User: The target is UPF0250 protein PSPTO_4820 from Pseudomonas syringae pv. tomato: MTDTDIKSHKIEFPCVDYPIKVIGDTSAGFTAAVMEVLEKHAQVDAKTLAERQSSNGKYTTVQLHIIATSEDQLRDINSALRATGFVHMVL

The starting antibody Fv is: VH: QVQLVQSGAEVKKPGSSVKVSCKASGYTFTDYLISWVRQAPGQGLEWIGGIQVHISFPNYNAKFQGRVTITVDKSTTTAYMELSSLRSEDTAVYFCARQYFSDEYFFHDVWGQGTTVTVSS VL: DIQMTQSPSSLSASVGDRVTITCKASQSIYDDLAWYQQKPGKAPKFLIYAASSLASGVPDRFSGSGSGTDFTLTISSLQPEDFATYFCQQNKSFVSTFGQGTKLEIK

Predicted complex (target, then binder):
Amino acid sequence: MTDTDIKSHKIEFPCVDYPIKVIGDTSAGFTAAVMEVLEKHAQVDAKTLAERQSSNGKYTTVQLHIIATSEDQLRDINSALRATGFVHMVL
Amino acid sequence: QVQLVQSGAEVKKPGSSVKVSCKASGYTFTDYLISWVRQAPGQGLEWIGGIQVHISFPNYNAKFQGRVTITVDKSTTTAYMELSSLRSEDTAVYFCARQYFSDEYFFHDVWGQGTTVTVSS
Amino acid sequence: DIQMTQSPSSLSASVGDRVTITCKASQSIYDDLAWYQQKPGKAPKFLIYAASSLASGVPDRFSGSGSGTDFTLTISSLQPEDFATYFCQQNKSFVSTFGQGTKLEIK
Repeated sequence: MTDTDIKSHKIEFPCVDYPIKVIGDTSAGFTAAVMEVLEKHAQVDAKTLAERQSSNGKYTTVQLHIIATSEDQLRDINSALRATGFVHMVL
Repeated sequence: QVQLVQSGAEVKKPGSSVKVSCKASGYTFTDYLISWVRQAPGQGLEWIGGIQVHISFPNYNAKFQGRVTITVDKSTTTAYMELSSLRSEDTAVYFCARQYFSDEYFFHDVWGQGTTVTVSS
Repeated sequence: DIQMTQSPSSLSASVGDRVTITCKASQSIYDDLAWYQQKPGKAPKFLIYAASSLASGVPDRFSGSGSGTDFTLTISSLQPEDFATYFCQQNKSFVSTFGQGTKLEIK
């Protein structure tokens, strides 16, 4: 068991309640742009959408749940978000 | 205790490949990134690439694109960096480092001990 | 890629001196700047994150400042163990980059 040394979490697919965080520069339209990308790649649960800013206001985090169907899908989402040029990190 | 322990020194001929391992312990491996950084003798630090562990998503410095492959084995909590088509200029110490990130802070807080790779004919 | 330029490339100083090392980014990185100390034959040691926050166990004679593109590392009263090479690193982009380093030598 790795619980006392180190934890390594495997994602079981499909994951109907996969939390995703997208962190980028605080700007008008950031959340809408993130949602546009996510909706092209996954079924999103828009009711789970949350926004918050970092304590110094430099970043906005968009968090929501999606239905994740594979690691390939998650990698494609990550690539598409990074390709926008305004995303700092995808979690 | 958080640790990154790397594989031992390697001596390689030009044109060959090297694969360096980085065994993580003491934290949740899938919650962090692993970066690879090298340092040629007498030179500074050069970021090679990194990997987002939980989805096995690598990013590479364009300088190394096409010659480097960064992977993880989640079951053994080990990251790997493989560099192919080795040249004498690839002689360096190769480090792995854990990258912490949140919605506020991003830094490399824990470093492996380094792996010396010597490329010579 | 975001380029990081340090200055000076090297300097000599005496124990007790105040030392300032600078790091300039080619574009704004907000405060996503870390500083590392490296002694010969050793892995880098994490000193400062978020431009000005000290890592755990780092003596308070080390301080960092700056935001945007211009950053400084200051050692207020140099100790013998502080002679090392210092690197800055940006973590704003997915492709992280280091400054070329500043070698601090004993005079």

How does it sit?

Model: Heavy-chain CDR-H2 lies against the target helix bearing Asn78 and Arg82, CDR-H1 follows the N-terminal loop, and CDR-H3 covers the strands. The light chain forms salt bridges with target Asp25 and Lys58.

All structures and binding changes here are computed, not measured. Numbering is sequential along each chain, and residues without a chain label are the target's.

User: What about heavy-chain Ile55→Thr with light-chain Lys92→Val?

Model: The isoleucine rests against Leu74 and Asn78, and the lysine pairs with Asp25. This candidate is predicted to bind far worse. No reliable pose emerges; losing hydrophobic packing, the charge pair or both may be responsible.

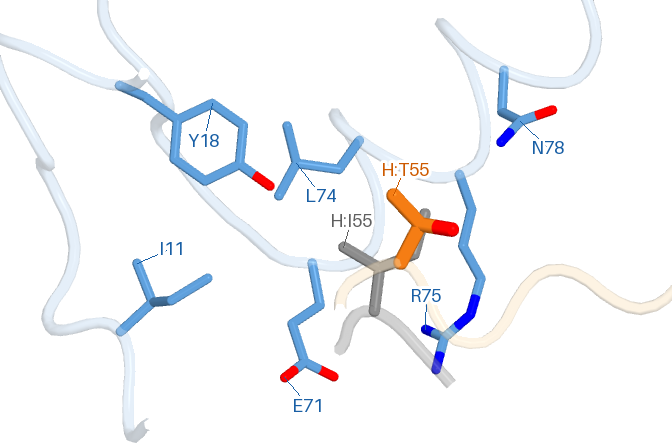
Heavy-chain Ile55→Thr, old side chain gray and new orange, with target Leu74, Arg75 and Asn78 in blue. In every panel, a dashed line is a polar contact in that particular model; the text counts only contacts that most of the models share.

User: Heavy-chain Tyr27→Ile and Glu104→Tyr, with light-chain Tyr30→Ser?

Model: The originals touch, respectively, Ile6; Ser54 and Ser55; and Asp25, Lys58 and Tyr59. Predicted binding hardly changes. The pose shifts and the isoleucine makes no lasting contact, but the new tyrosine lies against Tyr59 and Thr61 and the serine hydrogen-bonds to Lys58, perhaps compensating.

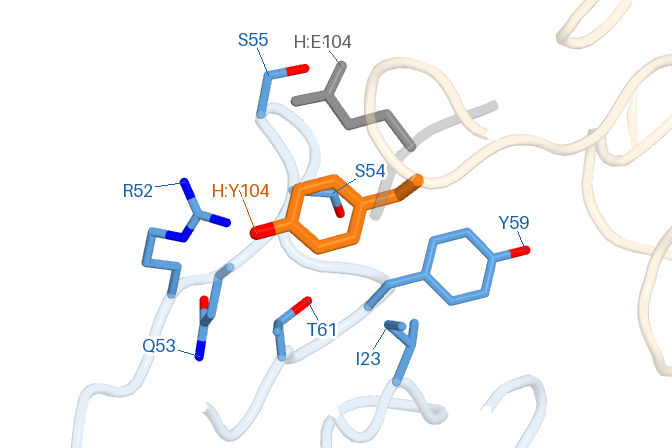
Heavy-chain Glu104→Tyr with target Ser54, Ser55, Tyr59 and Thr61.

User: Heavy-chain Gln52→Asn?

Model: This CDR-H2 glutamine hydrogen-bonds to Asn78, Arg82 and the Val90 backbone. The modelled interface deteriorates slightly. In a shifted pose, asparagine only grazes Leu91, probably being too short for those bonds.

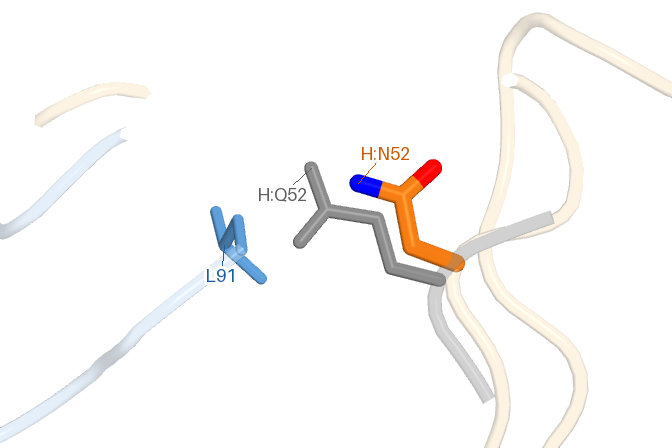
Heavy-chain Gln52→Asn with target Leu91, the old binder overlaid on the new pose.

User: Heavy-chain Phe57→Tyr?

Model: The ring lies along the helix, against Arg75, Asn78, Ser79 and Arg82. The edit is predicted to be slightly helpful and enters the baseline. Tyrosine keeps that packing and adds a hydrogen bond to Ser79, the likely source of the gain.

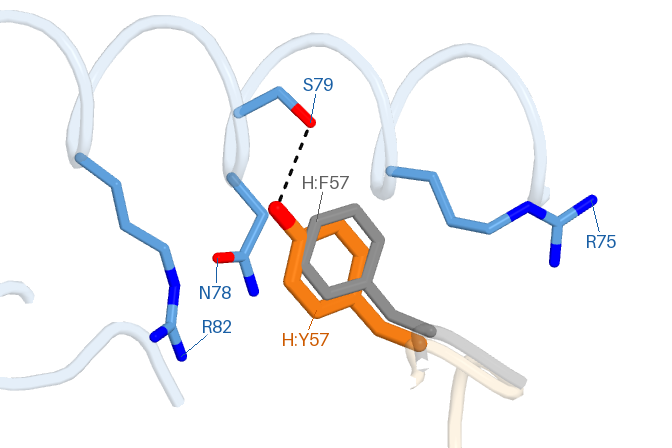
Heavy-chain Phe57→Tyr with target Arg75, Asn78, Ser79 and Arg82.

User: Heavy-chain Ser102→Lys, with light-chain Phe94→Glu and Ser96→Trp?

Model: The heavy-chain serine brushes Ile23, the phenylalanine meets Arg82 and Met89, and the light-chain serine has no stable partner. The modelled interface deteriorates. Glutamate pairs with Arg82 and tryptophan meets His88, but heavy-chain Asp103 loses its Arg52 salt bridge, possibly disturbed by the new positive charge next door.

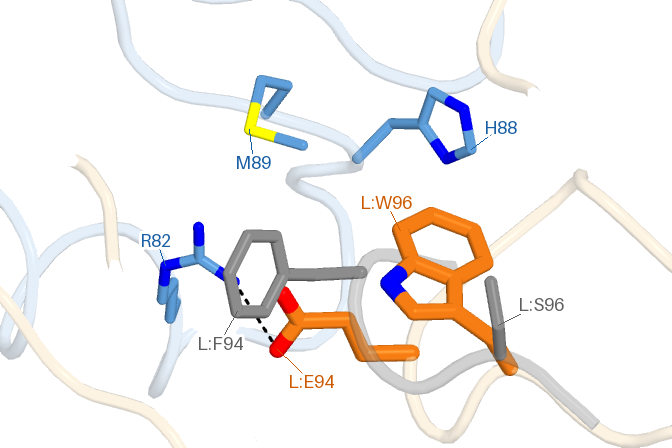
Light-chain Phe94→Glu and Ser96→Trp with target Arg82, His88 and Met89.

User: Heavy-chain Asp31→Ser and Phe101→Tyr, with light-chain Lys92→Arg?

Model: The aspartate lacks a steady partner, the phenylalanine contacts Leu91, and the lysine pairs with Asp25. Together the edits are predicted to be harmless, but are not kept. Serine grazes Ser8, tyrosine meets Met89, and arginine holds Asp25 while bonding to Tyr59. Losses elsewhere may offset this.

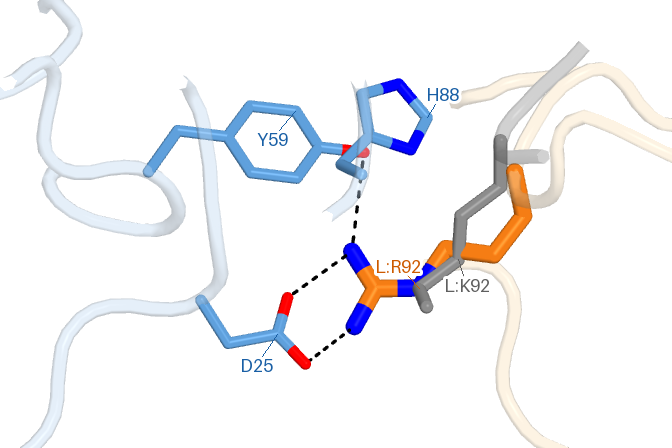
Light-chain Lys92→Arg with target Asp25, Tyr59 and His88.

User: Heavy-chain Tyr27→Leu, with light-chain Asp31→Tyr and Lys92→Trp?

Model: The original tyrosine skims Lys7, while aspartate and lysine pair with Lys58 and Asp25. Predicted binding is far worse, and the antibody cannot be placed reliably. Trading two salt bridges for bulky rings is a plausible cause, though no edit is isolated.

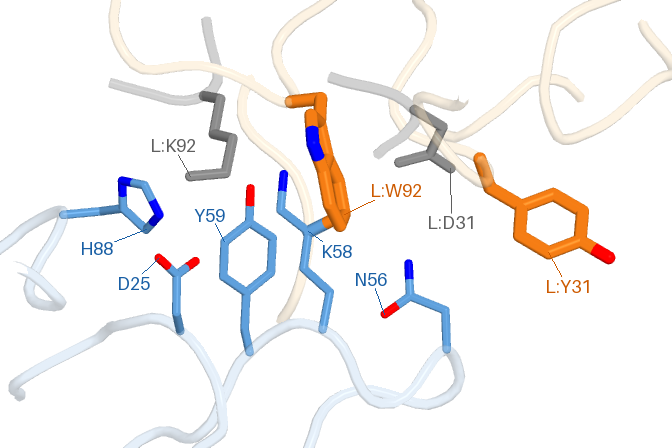
Light-chain Lys92→Trp and Asp31→Tyr with target Asp25 and Lys58.

User: Heavy-chain Asp103→Glu with light-chain Lys92→Arg?

Model: The CDR-H3 aspartate touches Ile23 and pairs with Arg52; the lysine pairs with Asp25. The modelled interface improves, and both edits join the baseline. Arginine retains Asp25, while glutamate bridges both Lys21 and Arg52, probably thanks to its extra methylene.

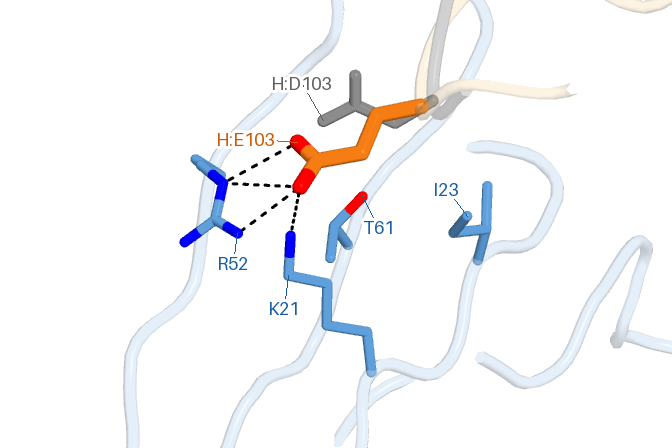
Heavy-chain Asp103→Glu with target Lys21, Ile23, Arg52 and Thr61.

User: Heavy-chain Tyr57→Trp and Asn59→Tyr, with light-chain Phe94→Glu?

Model: The existing tyrosine lines the helix and bonds to Ser79; the other two graze Arg82. This candidate is predicted to bind worse. Tryptophan keeps the Ser79 bond, the new tyrosine brushes Met89, and glutamate pairs with Arg82. CDR-H3 loses contacts, perhaps because the larger rings alter the fit.

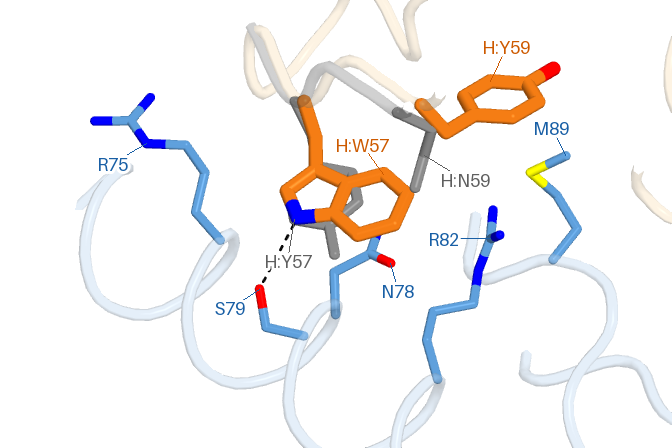
Heavy-chain Tyr57→Trp and Asn59→Tyr with target Ser79, Arg82 and Met89.

User: Heavy-chain Leu33→Phe and Glu103→Asp?

Model: The leucine contacts Met89, and the glutamate bridges Lys21 and Arg52. The pair is predicted to be harmful. Phenylalanine adds Leu91, but aspartate misses Lys21 and heavy-chain Tyr57 loses some helix packing; either loss could matter.

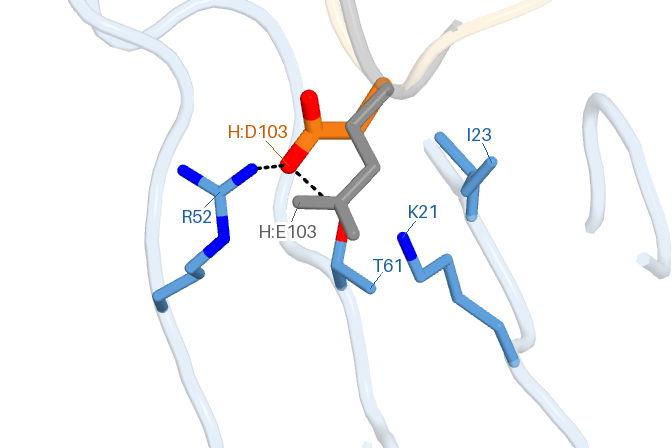
Heavy-chain Glu103→Asp with target Lys21, Arg52 and Thr61.

User: Heavy-chain His54→Asn, with light-chain Phe94→Glu and Ser96→Tyr?

Model: The histidine hydrogen-bonds to Tyr18, the phenylalanine skims Arg82, and the serine has no stable partner. This candidate is predicted to bind better and becomes the baseline. Asparagine only brushes the target, tyrosine finds no steady partner, and glutamate pairs with Arg82. That bridge also appears in two losing candidates, so the contacts leave the gain unexplained.

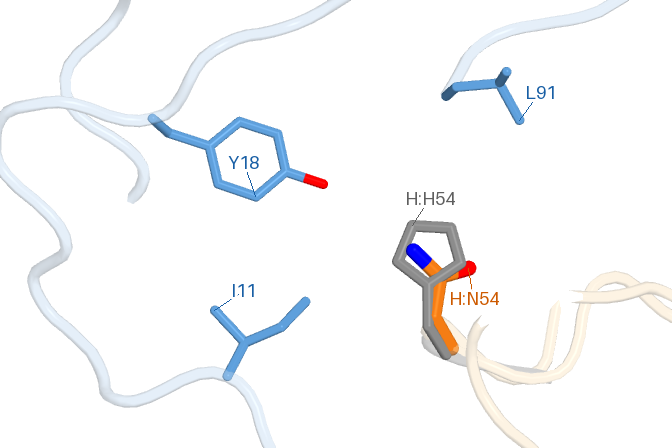
Heavy-chain His54→Asn with target Ile11, Tyr18 and Leu91.

User: Heavy-chain Ile34→Leu and Phe101→Tyr?

Model: The isoleucine makes no lasting contact, and the phenylalanine now rests on Met89. The modelled interface holds level, so the baseline stays. Leucine is likewise unengaged and tyrosine meets Leu91, apparently an even hydrophobic trade.

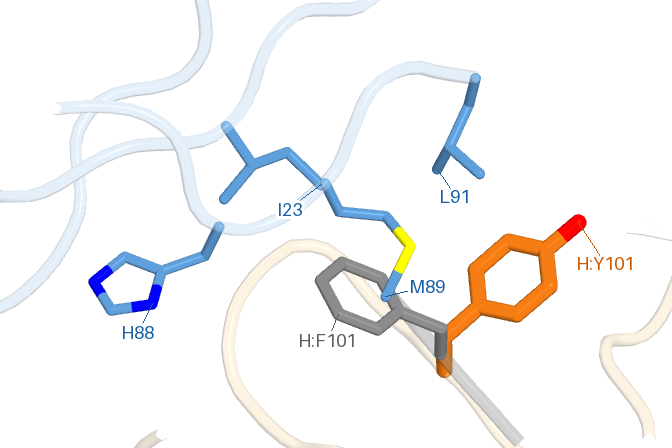
Heavy-chain Phe101→Tyr with target Met89 and Leu91.

User: Light-chain Arg92→Lys?

Model: This CDR-L3 arginine pairs with Asp25 and hydrogen-bonds to Tyr59 and, through its backbone, His88. Reverting is predicted to be harmless, though the baseline keeps arginine. Lysine preserves the Asp25 and His88 contacts, suggesting that either positive side chain serves.

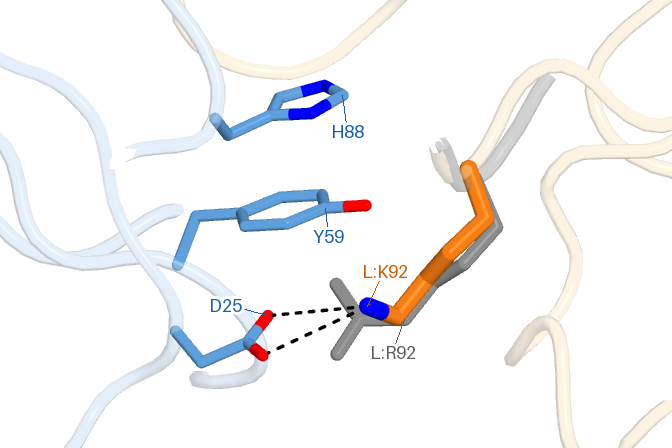
Light-chain Arg92→Lys with target Asp25, Tyr59 and His88.

User: Heavy-chain Glu103→Asp alone?

Model: The glutamate bridges Lys21 and Arg52 and touches Thr61. Predicted binding is slightly worse. Aspartate makes only glancing contacts, supporting the idea that reach matters here as well as charge.

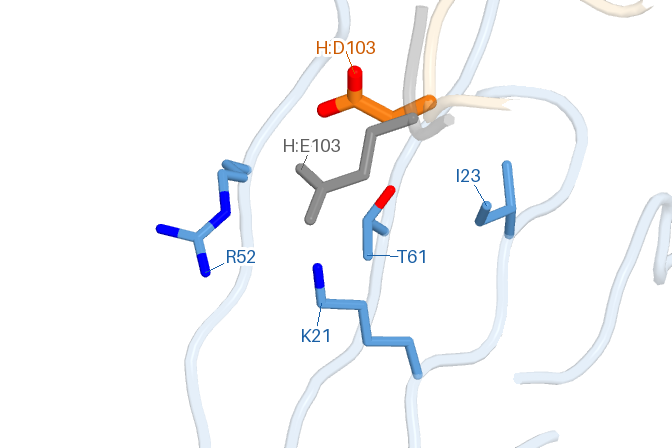
Heavy-chain Glu103→Asp with target Lys21, Ile23 and Arg52.

User: Heavy-chain Tyr57→Phe with light-chain Glu94→Phe?

Model: The tyrosine bonds to Ser79, and the glutamate pairs with Arg82. Predicted binding is about the same, leaving the baseline unchanged. Both polar links vanish, but both rings lie against the helix, so neither link seems essential.

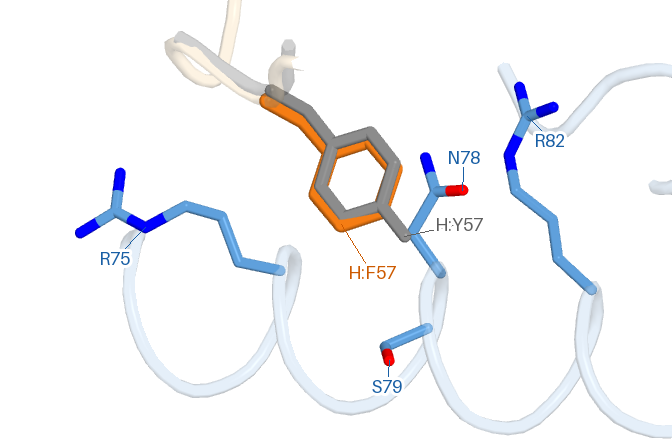
Heavy-chain Tyr57→Phe with target Arg75, Asn78, Ser79 and Arg82.

User: Heavy-chain Asn59→Asp with light-chain Asp32→Glu?

Model: The asparagine grazes Arg82, while the CDR-L1 aspartate holds Lys58 and Tyr59. The modelled interface neither improves nor deteriorates, and neither edit is kept. Glutamate retains both partners, suggesting either length fits, and the new aspartate pairs with Arg82.

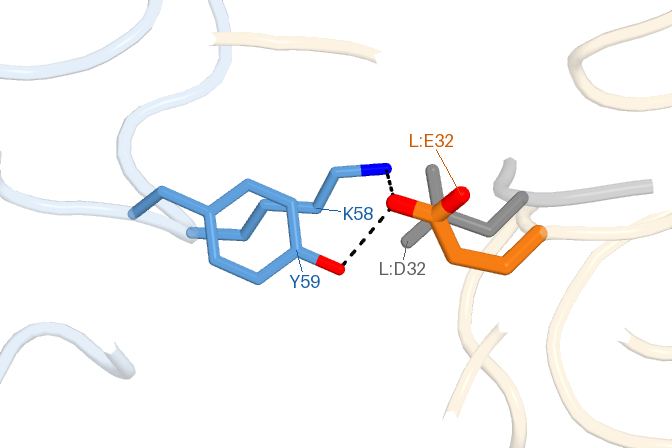
Light-chain Asp32→Glu with target Lys58 and Tyr59.

User: Heavy-chain Asn59→Asp alone?

Model: Again the asparagine only skims Arg82. The edit is predicted to be neutral and is left out. A salt bridge forms, but may add little because light-chain Glu94 already pairs with Arg82.

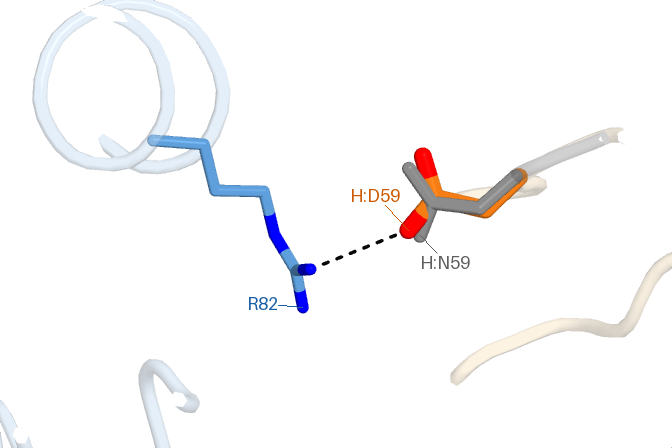
Heavy-chain Asn59→Asp with target Arg82.

User: Which design comes out best?

Model: The one carrying heavy-chain His54→Asn, Phe57→Tyr and Asp103→Glu, with light-chain Lys92→Arg, Phe94→Glu and Ser96→Tyr. It is predicted to bind far better than the start, with a confidently modelled interface.

Its sequence is: VH: QVQLVQSGAEVKKPGSSVKVSCKASGYTFTDYLISWVRQAPGQGLEWIGGIQVNISYPNYNAKFQGRVTITVDKSTTTAYMELSSLRSEDTAVYFCARQYFSEEYFFHDVWGQGTTVTVSS VL: DIQMTQSPSSLSASVGDRVTITCKASQSIYDDLAWYQQKPGKAPKFLIYAASSLASGVPDRFSGSGSGTDFTLTISSLQPEDFATYFCQQNRSEVYTFGQGTKLEIK

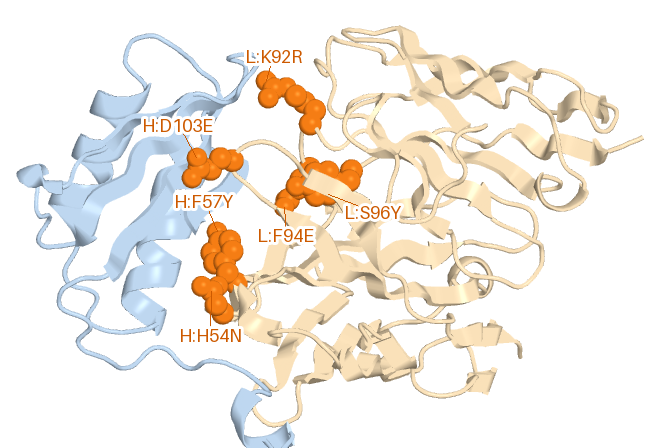
The final complex, target pale blue and binder pale orange, with side chains that differ from the start as orange spheres.

User: What does this target want from a binder?

Model: The predictions favor complementary charges with enough reach: glutamate at heavy-chain 103 for Lys21 and Arg52, lysine or arginine at light-chain 92 for Asp25, and acids at light-chain 31 and 32 for Lys58. Along the helix they favor heavy-chain Gln52 for hydrogen bonding, heavy-chain Ile55 for packing, and tyrosine or phenylalanine at heavy-chain 57. Either ring also suits heavy-chain 101, beside Met89 and Leu91.

They argue against shortening heavy-chain 52 or 103, and a second acid near Arg82 brings no expected gain. Both candidates that remove the positive charge at light-chain 92 are predicted to bind far worse, so it is best kept, although their other edits may share the blame.